# A nanobody against an Xre/MbcA/ParS-like antitoxin domain

A helical tryptophan, flanked by methionines, a leucine and a phenylalanine, marks the binding site on this antitoxin Xre/MbcA/ParS-like toxin-binding domain-containing protein from Rhodoferax ferrireducens. All structures and binding effects described here are computed, and none is measured.

Target sequence: MNSPKGTASPHDAAFDTLLAIAHQMLQDNADAQAMDFDVVTWLTTWIEQPLPALGGVTPASLMVTQAGVELVSDVLKSMASGAYR

Starting nanobody: QVQLVEYGGGSVQAGGYLRLSCVASGSLSGFSQFGWYRQAPGKERELVASITSDGSTNYADSVKGRFTISRDNAKNTVYLQMNSLKPEDTAVYYCAARDLKNLLTLYWGQGTQVTVSS

This is the structural model for those sequences.
Amino acid sequence: MNSPKGTASPHDAAFDTLLAIAHQMLQDNADAQAMDFDVVTWLTTWIEQPLPALGGVTPASLMVTQAGVELVSDVLKSMASGAYR
Amino acid sequence: QVQLVEYGGGSVQAGGYLRLSCVASGSLSGFSQFGWYRQAPGKERELVASITSDGSTNYADSVKGRFTISRDNAKNTVYLQMNSLKPEDTAVYYCAARDLKNLLTLYWGQGTQVTVSS
């Protein structure tokens, strides 16, 4: 039985956007794939963490708007550039 | 600074058991994943076992049914219980941890020797 095909919710689409970014970052940093790393599980946990870079709110709380997704995407990408704190 | 320190290595006869400990310098809640690696002389380092923050575990085929990874948050410690040890398990064992808030940050311990004699 095939799963229904449907339009992803805005939150699901936002998660997929972040997941694509995380996958690219892991491809660029092979050591980070240690321990049979499960990036989906990591990202699921990460978006629920209050982050100083976001003024103490969670990524999930911002992933309801395009602007919020862009801000969260920038925070995630900053891990590779060394600007993340 | 995050530090991981392994304890519990030593020499044991085949069929014996050992329990390795990896003590973290801070709360285990600061990490998303822990793992044990081993490296025998002349061989590549290999993953032995891993555990995620949600409790999911994974094991190398060569240790399934004999080794168990677990954690104790109150003691900031991750364990590797090694039963039914074989000479082939002889290696330096390393603890590894992934930072919760940075996808690309991994920490490694300095290793502890396990020697299994026949």

Numbering is sequential along each chain, without an antibody scheme. Mutations are always in the binder, and each variant is built on and compared with the template, the best design so far.

## CDR2 and the target's Met35 loop

The first variant changes serine 53 to alanine, asparagine 58 to aspartate and arginine 98 to leucine. Ser53 grazes target Thr45 and Asn58 hydrogen-bonds to target Asp36, while Arg98 bonds to the backbone of target Ala32 and Ala34 and lies against Phe37. The combination is computed to be strongly unfavorable, leaving no reliable pose. Lost hydrogen bonds and repulsion between aspartates are both plausible causes.

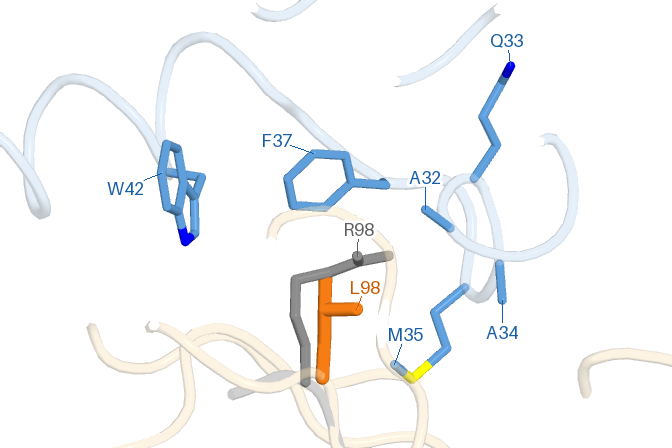
Arginine 98 to leucine, overlaid on the template's pose near target Ala32, Ala34 and Phe37, with the old side chain gray, the new one orange and the target blue. The close-ups each come from a single predicted structure, whose polar contacts are dashed; the text goes by what most predictions agree on, which may be fewer bonds.

Serine 50 to glycine removes a side chain that only brushes target Met35. The predicted effect is neutral, and the template stays. Gly50 grazes target Phe37, binder Tyr37 gains contact with target Ala34, and binder Leu47 leaves target Asp36, suggesting an even trade.

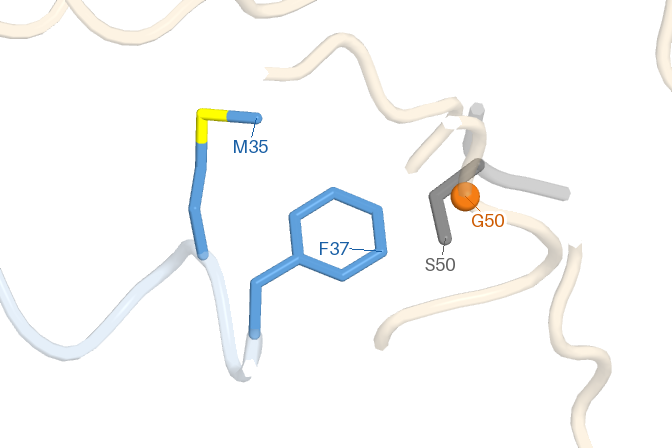
Serine 50 to glycine, with target Met35 and Phe37.

## CDR3 and the surface around target Trp42

Glutamine 33 to serine, arginine 98 to isoleucine and lysine 101 to phenylalanine come together. Besides Arg98's backbone bonds, the template has Gln33 bonding to and packing against target Met35, and Lys101 touching target Leu51 and bonding through its backbone to Tyr84. The set is predicted to be very harmful, and the binder has no dependable placement. A nonpolar residue at 98 is again a suspect.

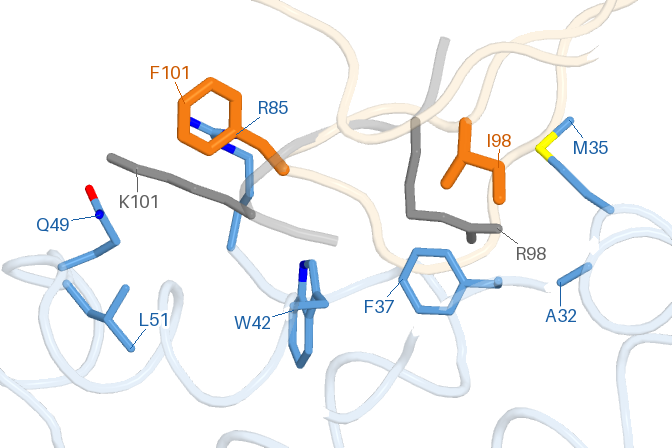
Arginine 98 to isoleucine and lysine 101 to phenylalanine, with target Phe37, Trp42 and Leu51.

Another variant combines aspartate 99 to leucine, asparagine 102 to leucine and leucine 103 to arginine. Asp99 skims target Trp42, Asn102 rests on target Met79 and Tyr84, and Leu103 sits among target Ala22, Met25, Leu26, Phe37 and Trp42. The predicted effect is strongly negative, with no credible complex. Burying a charge in that hydrophobic pocket is probably costly.

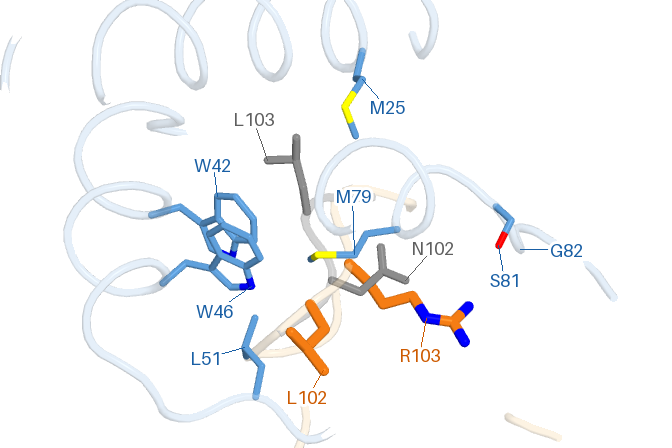
Leucine 103 to arginine and asparagine 102 to leucine, with target Met25, Trp42 and Met79.

Glutamine 33 to phenylalanine and lysine 101 to phenylalanine replace the residues contacting target Met35 and target Leu51 and Tyr84, respectively. The pair is predicted to be harmless but no improvement, and is not kept. Phe33 finds no stable partner, while Phe101 lies against target Gln49 and Leu51. Neither original side chain appears essential, which strengthens the suspicion about isoleucine 98.

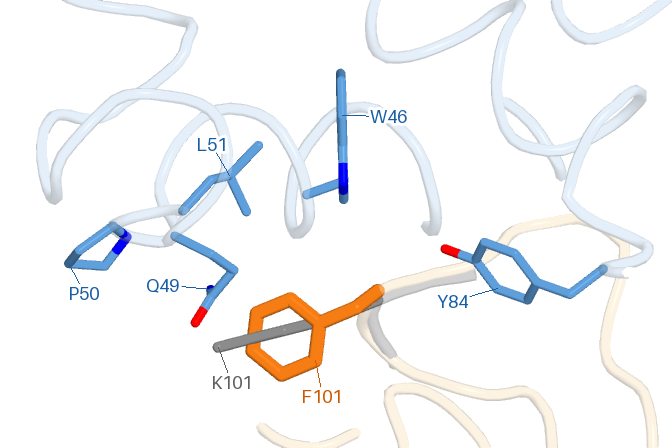
Lysine 101 to phenylalanine, with target Gln49, Leu51 and Tyr84.

Alanine 96 to tyrosine, asparagine 102 to valine and leucine 104 to glutamine alter contacts with target Met35, with Met79 and Tyr84, and with Met25, Asn29, Ala32 and Ala80, respectively. The variant is computed to be highly unfavorable and yields no trustworthy pose. Tyrosine may crowd Met35, and glutamine may be too polar for its surroundings.

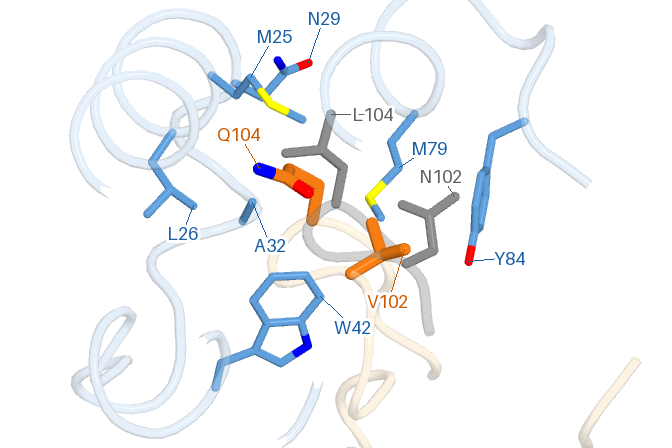
Leucine 104 to glutamine and asparagine 102 to valine, overlaid on the template's pose near target Met25, Asn29 and Met79.

Leucine 100 to histidine, leucine 103 to aspartate and leucine 106 to glutamine are introduced jointly. Leu100 touches target Thr45 and Gln49 and bonds through its backbone to Trp42, Leu103 fills the pocket, and Leu106 meets target Ala32. The predicted effect is severely negative, and the pose becomes uncertain. Stripping this much hydrophobic surface from CDR3 is the likely cause.

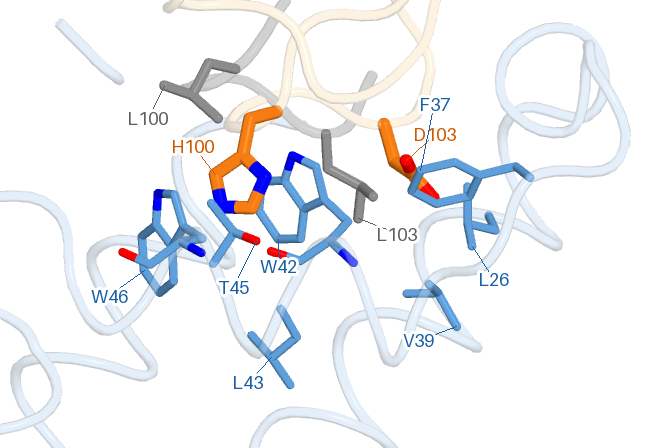
Leucine 103 to aspartate and leucine 100 to histidine, overlaid on the template's pose near target Leu26, Phe37 and Trp42.

Arginine 98 to tryptophan and asparagine 102 to tyrosine put rings where the template meets the target's Ala32 and Ala34 backbone and its Met79 and Tyr84. This is predicted to be very harmful, with no convincing binding mode. Either ring may be too bulky, and tryptophan cannot readily reproduce arginine's bonds.

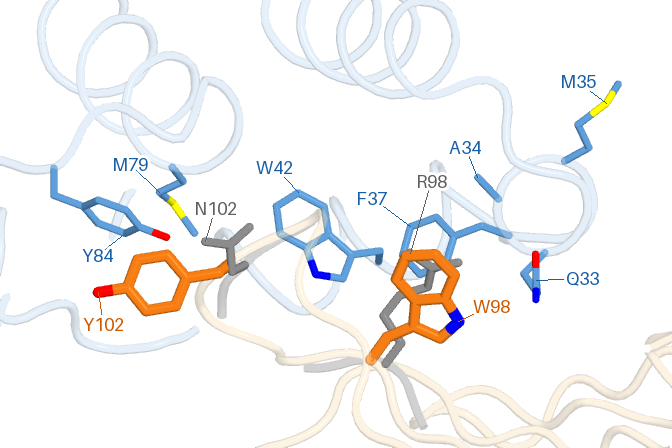
Arginine 98 to tryptophan and asparagine 102 to tyrosine, with target Ala34, Phe37, Met79 and Tyr84.

## Target Asp36 and Phe37

Asparagine 58 to serine shortens the residue that hydrogen-bonds to target Asp36. The change is computed to be neutral, so the template stands. Ser58 makes no lasting contact, implying that this bond contributes little.

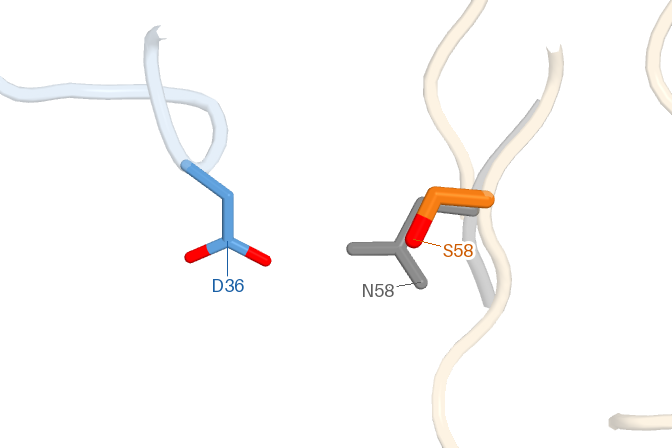
Asparagine 58 to serine, with target Asp36.

Serine 32 to isoleucine is paired with arginine 98 to lysine. Ser32 touches target Trp42, and Arg98 holds the target's Ala32 and Ala34 backbone beside Phe37. The pair is predicted to be helpful and becomes the template. Ile32 spreads across target Thr41, Trp42 and Thr45, while Lys98 keeps Phe37 but loses the backbone bonds. Added packing may explain the gain, although neither mutation is isolated. Those particular bonds thus seem dispensable when a long, positively charged side chain remains.

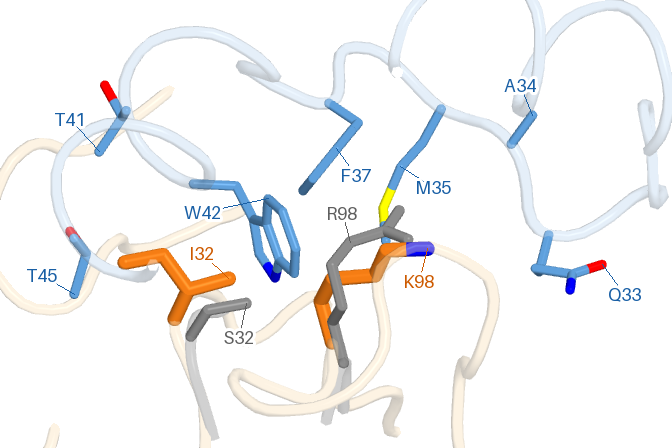
Arginine 98 to lysine and serine 32 to isoleucine, with target Phe37, Thr41, Trp42 and Thr45.

## The CDR3 tip and the hydrophobic pocket

In this template, binder Asp99 bonds through its backbone to target Trp42, and Asn102 touches target Met79. Aspartate 99 to leucine with asparagine 102 to tyrosine is computed to be strongly unfavorable. No reliable pose emerges, perhaps because the larger side chains disturb the loop's shape.

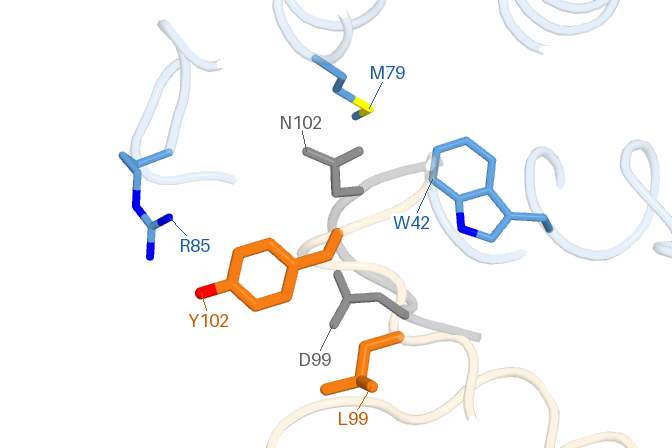
Asparagine 102 to tyrosine and aspartate 99 to leucine, overlaid on the template's pose near target Trp42 and Met79.

Asparagine 102 to leucine, leucine 103 to lysine and leucine 106 to isoleucine affect contacts with target Met79, the pocket and Met35, respectively. The predicted effect is strongly negative, without a dependable complex. A charge at 103 is again suspect, but so is the loss of Asn102.

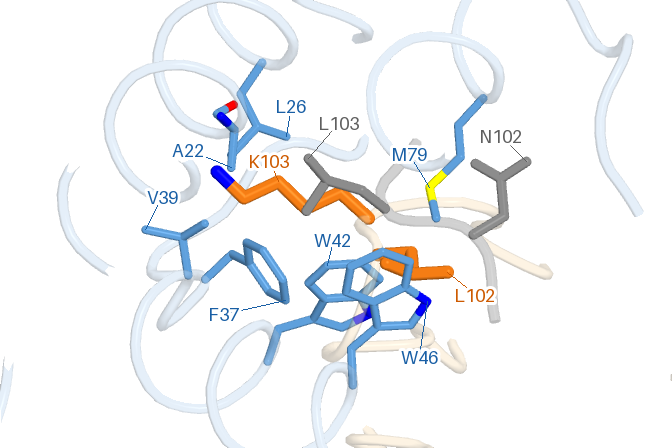
Leucine 103 to lysine and asparagine 102 to leucine, overlaid on the template's pose near target Leu26, Trp42 and Met79.

Leucine 103 to proline changes only the residue in the pocket. It is predicted to be harmful and is not kept. Pro103 retains target Phe37 and Trp42 but no longer reaches Ala22, Met25 or Leu26, and binder Ile32 loses its packing. In this template, new contacts from binder Phe31 and Lys98 apparently fail to compensate.

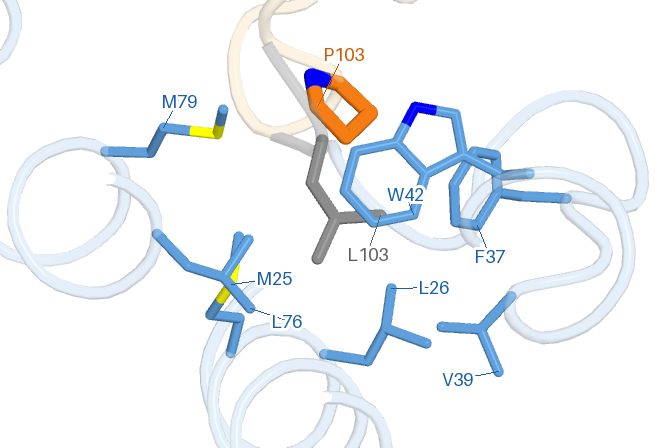
Leucine 103 to proline, with target Met25, Leu26, Phe37 and Trp42.

Leucine 100 to isoleucine accompanies leucine 104 to asparagine. Leu100 contacts target Trp42 and Thr45, and Leu104 lies against target Met25, Leu26, Asn29 and Ala80. The pair is computed to be highly unfavorable, leaving the placement unresolved. A polar amide probably suits this largely nonpolar patch poorly, though branching at 100 could also matter.

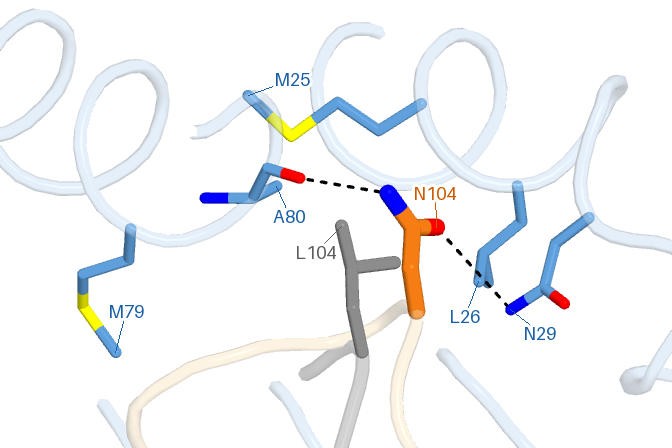
Leucine 104 to asparagine, with target Met25, Leu26, Asn29 and Ala80.

Glutamine 33 to threonine, aspartate 99 to serine and leucine 103 to proline are combined. Gln33 now only skims target Met35 through Asp38, Asp99's backbone bonds to target Trp42, and Leu103 fills the pocket. The predicted effect is positive, and all three enter the template. The binder shifts: Thr33 packs against target Met35, Ser99 has no steady partner, Pro103 touches target Phe37 and Trp42, and Ile32 loses its earlier packing. In the binder's framework, Tyr37 bonds to the backbone of target Asp31, and Arg45 forms a salt bridge with that residue. Since proline alone is predicted to be harmful, the gain presumably depends on its companions and the new pose.

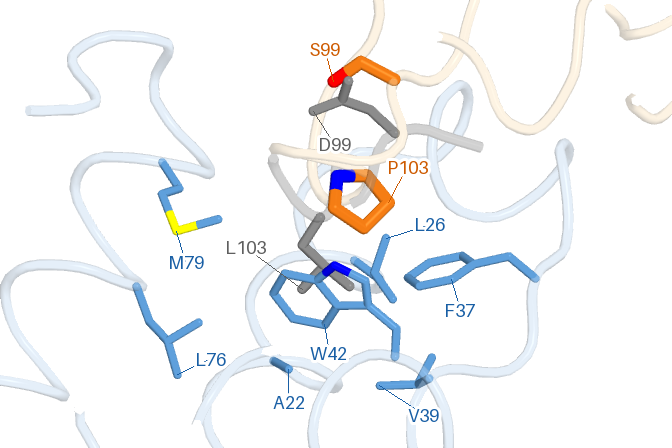
Leucine 103 to proline and aspartate 99 to serine, with target Leu26, Phe37 and Trp42.

Leucine 104 to isoleucine reshapes a side chain that now touches target Leu26 and Ala80. It is computed to be favorable and is kept. Ile104 adds target Met25 and Met79, and its backbone bonds to Asn29. Binder Lys101 gains target Tyr84, and Thr105 bonds to the target's Met79 backbone. The branched shape seems to fit the shifted pose more closely.

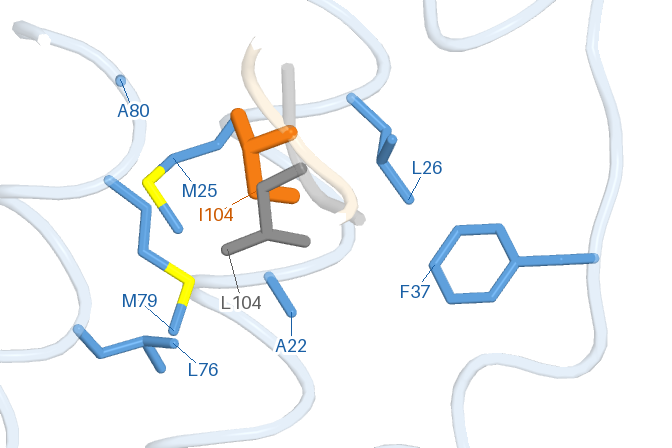
Leucine 104 to isoleucine, with target Met25, Leu26, Met79 and Ala80.

## What the target wants

The best design carries Ile32, Thr33, Lys98, Ser99, Pro103 and Ile104. Its modelled interface is confident, and its predicted binding is far better than that of the starting nanobody.

Final sequence: QVQLVEYGGGSVQAGGYLRLSCVASGSLSGFITFGWYRQAPGKERELVASITSDGSTNYADSVKGRFTISRDNAKNTVYLQMNSLKPEDTAVYYCAAKSLKNPITLYWGQGTQVTVSS

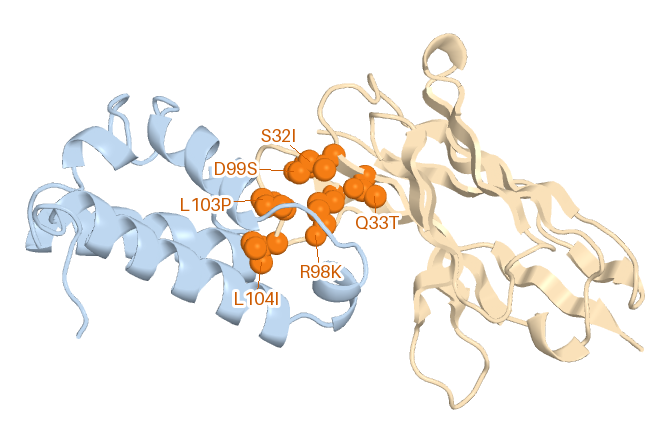
The final complex, with the target pale blue, the binder pale orange and side chains that differ from the start as orange spheres.

The predictions favor a nonpolar CDR3 tip. Position 103 covers target Phe37 and Trp42, with leucine preferred unless proline comes with Thr33 and Ser99. Isoleucine at 104 suits target Met25, Leu26, Met79 and Ala80. Position 98 appears to need a long, basic side chain, and the final Lys98 lies on target Met35 and Phe37 while bonding to the Ala32 and Met35 backbone. Around this core, binder Ile32 meets target Phe37, Thr33 and Leu106 meet Met35, and framework Tyr37 and Arg45 hold Asp31. Binder positions 50 and 58 seem to matter little in the starting pose.

The predictions disfavor charges at 103, polar amides at 104, nonpolar or aromatic residues at 98, and replacement of Leu100 or Asn102. Each of these appears only alongside other mutations, so the individual warnings remain inferences.